The target is a methylase from Lactococcus.

Target sequence: MILVNSAMMQKEIIELLEENGFKHTKKQGLKLFFETPTDDATTDAAMAKQLIKGSSFGAAVFFNVSVV

Starting nanobody, numbered sequentially along the chain: EVQLVESGGGLVQPGRSLTLSCAASGFTVSKSVLGWYRQAPGKQRELVALIARLFSIYADSVKGRFTISRDNAKNSIYLQMNSLRPEDTALYYCAKIDWVLVLGRRGRYKYWGQGTQVTVSS

Co-folded model of the target and the binder:
């Protein structure tokens, strides 16, 4: 499971990650929780970060990704 | 009905190449998360490579040697395996990774093909 912290673009982040094999499971304020496409959550977290950074909205978003 | 049919396995010498194919039906590969897994005798099934819409992931043991790809027109994925080693010997499976509701709970679910055997030996 991974955690994405972001105050902005939460719908866009959810859509982007779900298109790429992640599954949004819950939201707690600024915290978005996702199940990962593989059993290697560290690798999947790095991919989620790169997906968000490389998106059309990624330059405008302050966020972090961690394994939980 | 989701179906996955692997082909292209065989017996090859170390250092040689093989291409595995996975023909899919009942869904569109371009909109799906798919992968290649392998299982050697006495070992657990392990991820080899995964292809999503915008990225691919490889197991560390195959990075730089194997390439996963997709052909949307043929509704298929492939695994190009170069520089094969004896430790690559396994039954190779194509899988579709999906999120399904099972008994009221959503979970990561894999639909599997039948497998194709790759044997790397002198």
């Amino acid at each position: 499971m991974i955690l994405v912290n972001s105050a902005m673009m939460q719908k866009e982040i959810i859509e982007l990650l779900e298109e790429n094999g992640f599954k949004h499971t819950k939201k707690q304020g600024l915290k978005l929780f996702f199940e990962t496409p593989t059993d290697d959550a560290t690798t999947d977290a790095a991919m989620a970060k790169q997906l968000i950074k490389g998106s059309s909205f990624g330059a405008a978003v302050f966020f972090n990704v961690s394994v939980v | 009905e989701v179906q996955l049919v692997e082909s292209g396995g065989g017996l090859v010498q170390p250092g040689r190449s093989l291409t595995l194919s996975c023909a899919a039906s009942g869904f569109t590969v371009s909109k799906s998360v798919l992968g290649w897994y392998r299982q050697a005798p006495g070992k657990q099934r392990e991820l080899v490579a995964l292809i999503a819409r915008l990225f691919s992931i490889y197991a560390d043991s195959v990075k730089g040697r194997f390439t996963i790809s997709r052909d949307n027109a043929k509704n298929s994925i492939y695994l190009q395996m170069n520089s094969l080693r004896p430790e690559d010997t396994a039954l190779y499976y194509c899988a579709k990774i999906d999120w399904v509701l099972v008994l009221g709970r959503r979970g990561r679910y894999k639909y599997w093909g039948q497998g194709t055997q790759v044997t790397v030996s002198s």

All structures and binding effects here are computed, and confirming them would take experiments.

Q: Design 1 makes W99E and R106E in the binder's CDR3. W99 hydrogen-bonds to the target's G21 backbone and rests against its K23 and E35, while R106 lies against the like-charged K23. How do glutamates fare?

A: They are predicted to weaken binding greatly, so the starting nanobody remains the reference, the best design so far. The model cannot place the variant reliably. Losing the broad tryptophan ring may outweigh any relief of charge repulsion.

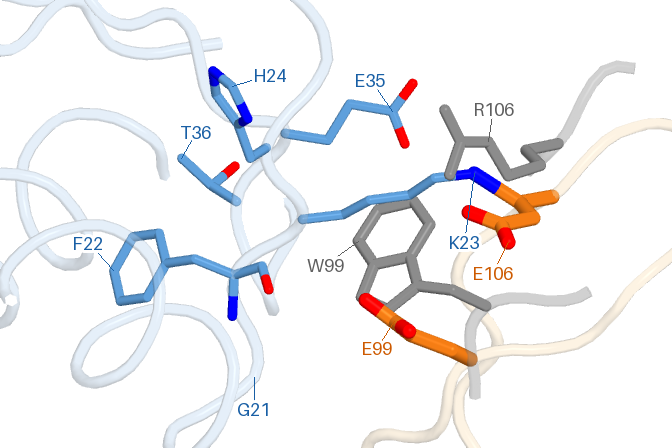
W99E and R106E near target G21, K23 and E35, with old side chains gray, new ones orange and target residues blue. These views use one predicted model apiece and draw its polar contacts as dashes; the discussion ignores those that don't recur across predictions.

Q: Design 2 pairs A52S, at a CDR2 residue touching target N20, with W99H. Can histidine stand in for tryptophan beside target K23 and E35?

A: The calculation disfavors the pair and gives no dependable structure. The smaller ring may cover too little surface, though the serine could also contribute.

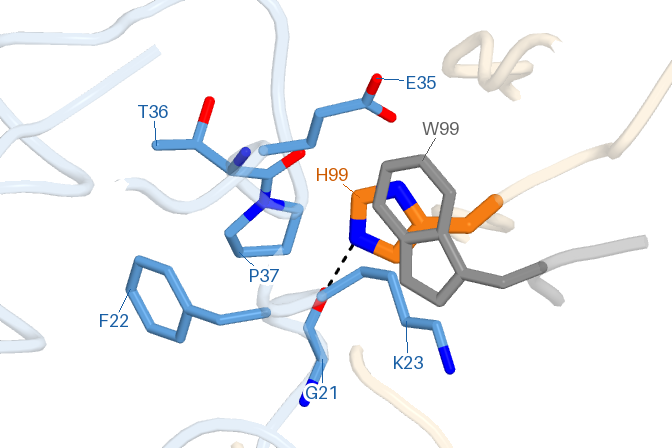
W99H beside target G21, K23 and E35.

Q: Design 3 carries F55Y and R108W. F55 nestles among target N20, F22, M47 and L51, while R108 hydrogen-bonds to the target backbone at T36 and T38 and forms a salt bridge with its D39. What follows?

A: Predicted affinity decreases, and the new contacts are uncertain. Tryptophan cannot form that salt bridge, which is one plausible cause.

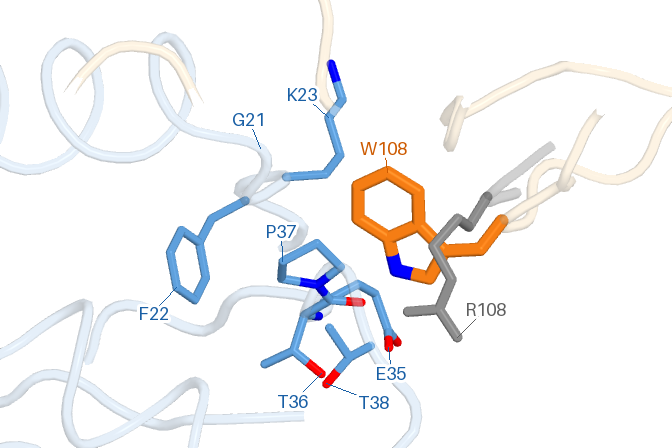
R108W near target T36, P37 and T38.

Q: Design 4 combines R53T with W99D. R53 forms a salt bridge with target E19, and W99 lies against target E35. How does the model respond?

A: The modelled interaction gets much weaker, with no settled arrangement. Removing a positive charge and adding a negative one probably suits these acidic neighbors poorly.

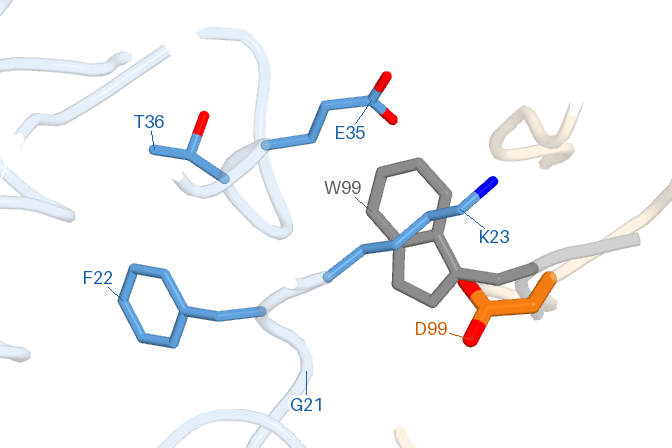
W99D beside target G21, K23 and E35.

Q: In design 5, I97L alters a residue that only grazes target P37, and R108G removes the side chain reaching the target's T36–D39 loop. What is the effect?

A: This design is less likely to bind, by the model. Its placement is unresolved, but losing arginine's polar contacts seems a likelier cause than the conservative substitution at 97.

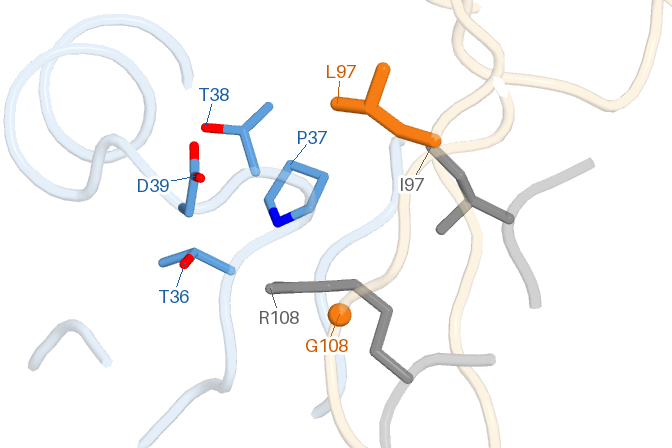
R108G and I97L by the target's T36–D39 loop.

Q: Design 6 makes L54I and F55A. Both original residues touch target N20 and L51, and F55 also meets its F22 and M47. What happens?

A: The pair is predicted to weaken binding. No trustworthy geometry emerges, though alanine is probably too short to reach across this largely hydrophobic patch.

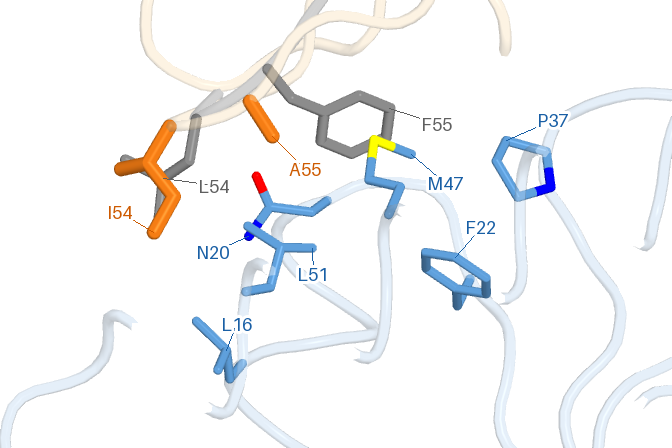
F55A and L54I with target N20, F22, M47 and L51.

Q: What about design 7, with F55Q at the target's hydrophobic patch and R108T at the salt bridge to target D39?

A: Predicted affinity decreases sharply, and the binder has no clear position. Giving up both nonpolar burial and a charge pair may loosen separate parts of the interface at once.

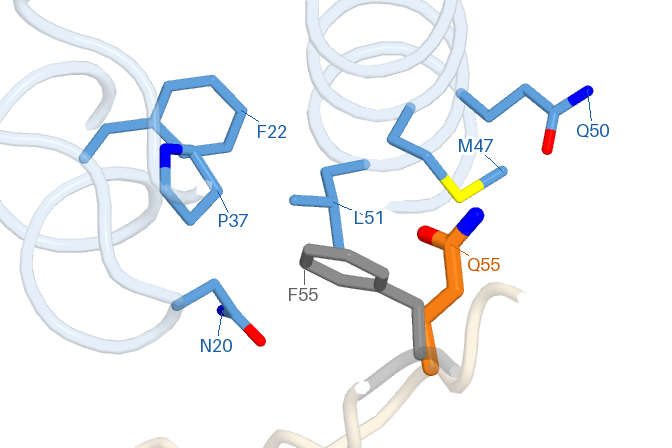
F55Q, laid onto the earlier design's pose, with target N20, F22, M47 and L51.

Q: Design 8, with L54Y and F55S, shifts the aromatic ring one position along the stretch facing target N20 and L51. How does it compare?

A: It is disfavored by the calculation, which leaves its contacts undetermined. A ring at 54 apparently does not make up for a small polar residue at 55.

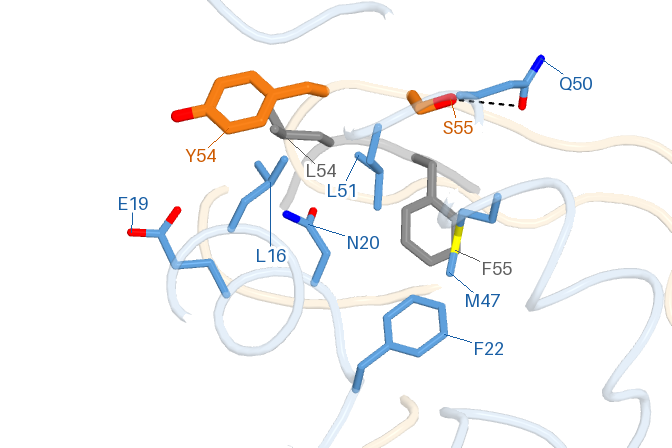
F55S and L54Y near target N20, F22, M47 and L51.

Q: Design 9 makes F55M and S56I. F55 occupies the patch around target F22, M47 and L51, while S56 just brushes that M47. What results?

A: The modelled interaction gets much stronger, and design 9 becomes the reference. M55 keeps phenylalanine's partners, and I56 still only skims target M47. Binder L54 no longer leans on target N20, nor binder I57 on target T43. Flexible methionine may fit the patch better, but the contacts do not explain the gain, and neither substitution is tested alone.

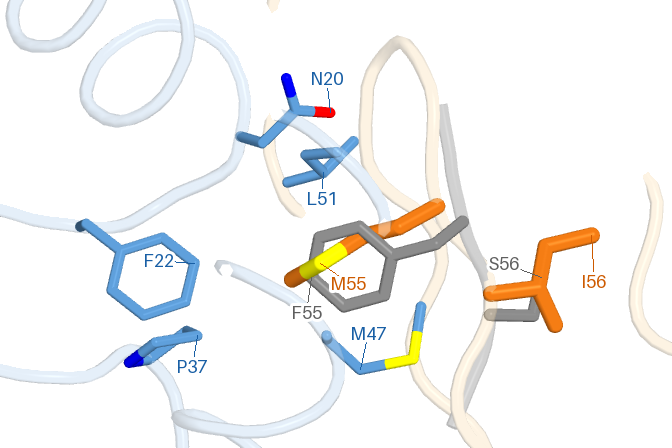
F55M and S56I with target N20, F22, M47 and L51.

Q: Design 10 adds W99H and R108Q to this reference, where W99 touches target G21, K23, E35 and T36, and R108 still holds the target's T36–D39 loop. How do these polar replacements do?

A: By the model, the variant is far less likely to bind, and it cannot be positioned with confidence. Both replacements can donate hydrogen bonds, so the missing ingredient may be size, reach or charge.

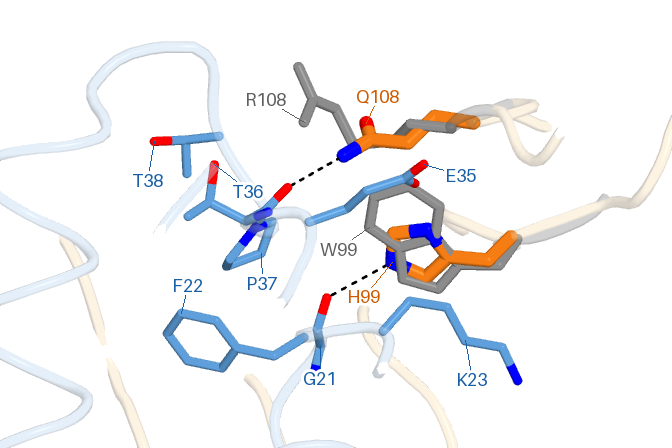
W99H and R108Q near target G21, K23, E35, T36 and T38.

Q: Design 11 applies M55F, restoring the ring against target F22, M47 and L51, and R108W, replacing the partner of target D39. Where does that leave binding?

A: Predicted affinity decreases steeply, with no reliable structure to inspect. Either substitution could be responsible, and retaining binder I56 is not enough to offset them.

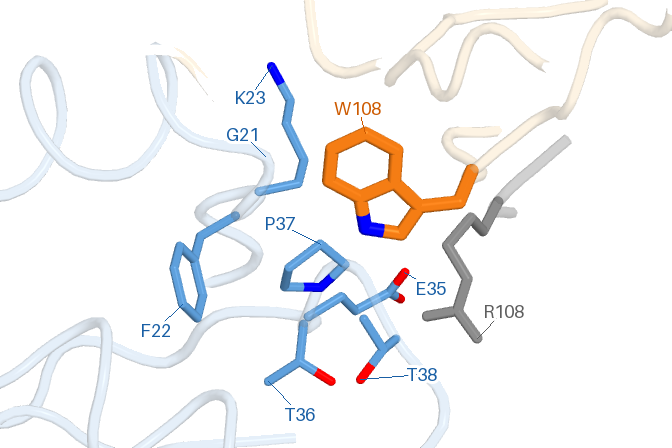
R108W beside target T36, P37 and T38.

Q: Design 12 introduces L54D and R106Y. L54 hydrogen-bonds through its backbone to target N20, and R106 lies against target K23. What changes?

A: The pair is predicted to strengthen binding greatly, and both substitutions pass into the new reference. D54 keeps the backbone bond and adds a side-chain hydrogen bond and close contact with target N20. Y106 rests against target K23, and binder W99 now also reaches target F22. The added bond could help, as could setting a neutral ring beside the lysine in place of a positive charge.

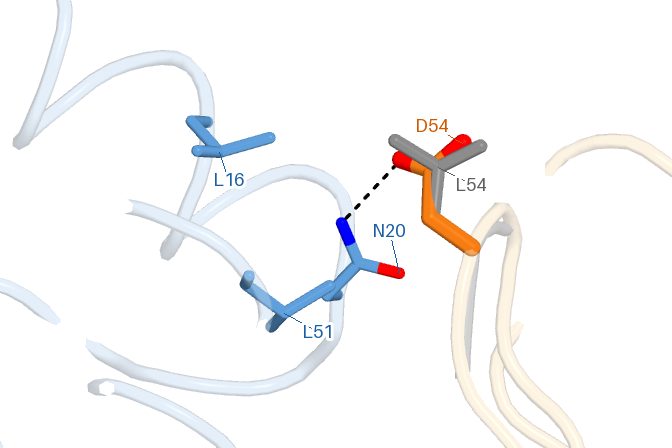
L54D with target L16, N20 and L51.

Q: Design 13 makes D54L, removing the side chain bonded to target N20, along with L103G, at a CDR3 position without lasting target contact. Does it matter?

A: Predicted affinity is about the same, and design 12 stays the reference. L54 retains only the backbone bond, and G103 finds no steady partner. This suggests that R106Y supplies most of the previous gain, unless L103G masks a loss.

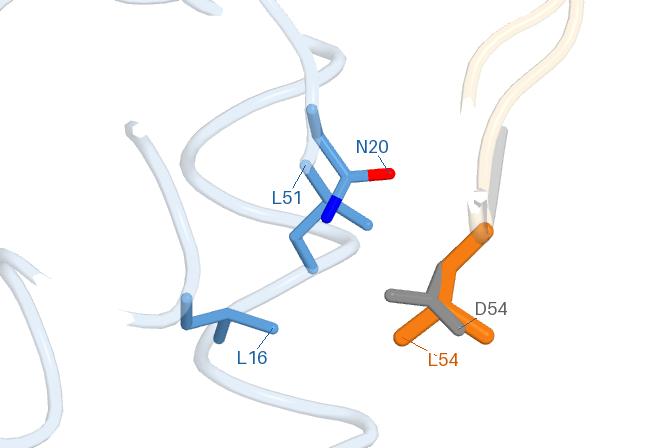
D54L with target L16, N20 and L51.

Q: Design 14 has A52S, next to target N20, and W99S, where the ring spans target F22, K23, E35 and T36. What do the serines bring?

A: The calculation strongly disfavors them. S52 gains a hydrogen bond to target N20, but S99 touches only target K23 and loses the bond to its G21 backbone. Binder M55 also trades target N20 and F22 for Q50. The lost tryptophan surface probably outweighs the new bond.

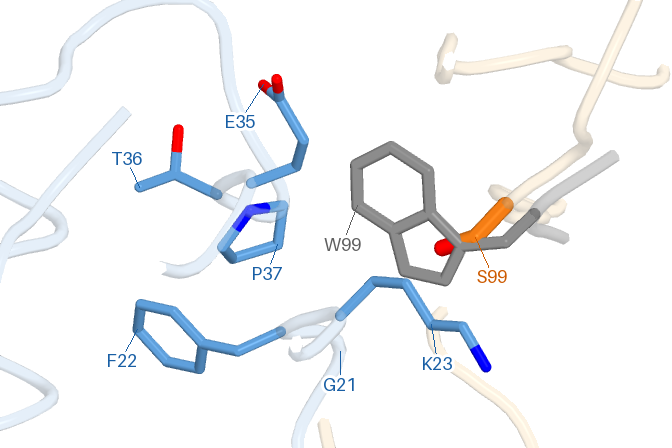
W99S among target G21, F22, K23, E35 and T36.

Q: In design 15, R53S and R108D replace the arginines paired with target E19 and D39. How does the complex respond?

A: The modelled interaction gets far weaker, and the binder sits differently. S53 now meets target K49, Q50 and K53, while D108 lies near the like-charged target D40. The arginines may therefore help set the binder's orientation.

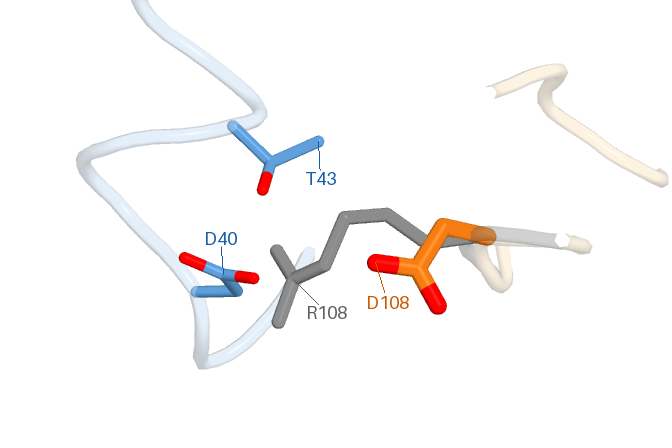
R108D near target D40 and T43, with the old binder laid onto the new pose.

Q: Design 16 makes R53H at the salt bridge to target E19 and Y106D against target K23. What is the verdict?

A: It is much less likely to bind, by the model. H53 still touches target E19 but forms no salt bridge, and D106 touches target K23 without forming one. Binder D54 now lies near the like-charged target E19, and binder W99 loses target F22. Poorer charge matching and the missing tyrosine ring may both contribute.

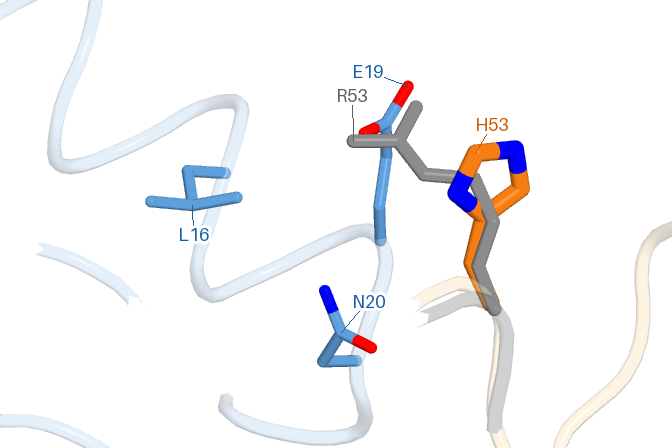
R53H beside target L16, E19 and N20.

Q: Design 17 combines M55Y, amid target N20, F22, M47 and L51, with Y106S, beside target K23. How does it fare?

A: Predicted affinity decreases. Y55 keeps methionine's partners and adds a hydrogen bond to the target's N20 backbone, and S106 still meets target K23. Binder D54 and I57 gain contact with target L51 and T43, respectively, but W99 loses target F22. The added contacts do not explain the decline, which may reflect the ring lost at 106 or a poorer fit at 55.

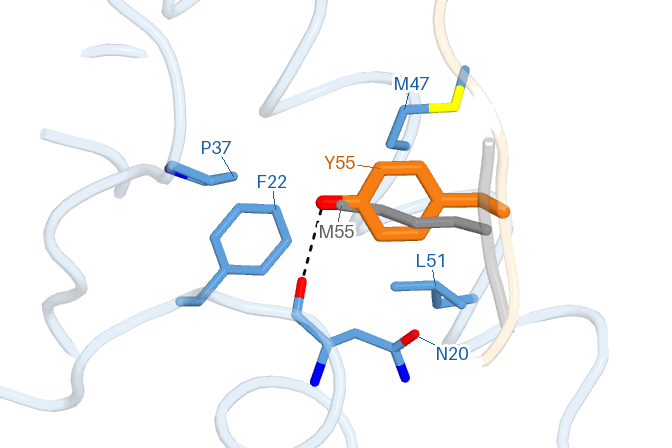
M55Y with target N20, F22, M47 and L51.

Q: Which design is best overall?

A: Design 12, carrying L54D, F55M, S56I and R106Y, is predicted to bind far more strongly than the start, with a confidently modelled interface.

Its sequence: EVQLVESGGGLVQPGRSLTLSCAASGFTVSKSVLGWYRQAPGKQRELVALIARDMIIYADSVKGRFTISRDNAKNSIYLQMNSLRPEDTALYYCAKIDWVLVLGRYGRYKYWGQGTQVTVSS

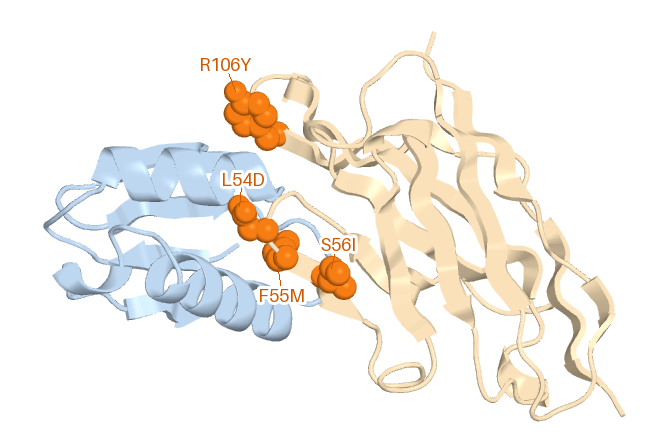
The whole final complex, with the target pale blue, the binder pale orange and side chains that differ from the start as orange spheres.

Q: What does this target want from a binder?

A: In CDR2, the predictions favor arginine at 53 to pair with target E19, and flexible, hydrophobic methionine at 55, accompanied by I56, for the target's F22, M47 and L51 patch. Position 54 appears to accept aspartate or leucine. In CDR3, they favor a broad tryptophan at 99 across target G21–K23 and E35, a neutral aromatic at 106 against target K23, and arginine at 108 for the target's T36–D39 loop. Since substitutions come in pairs, these individual roles are inferred. The calculations disfavor designs that shrink W99, replace either arginine, or put small or polar residues at 55.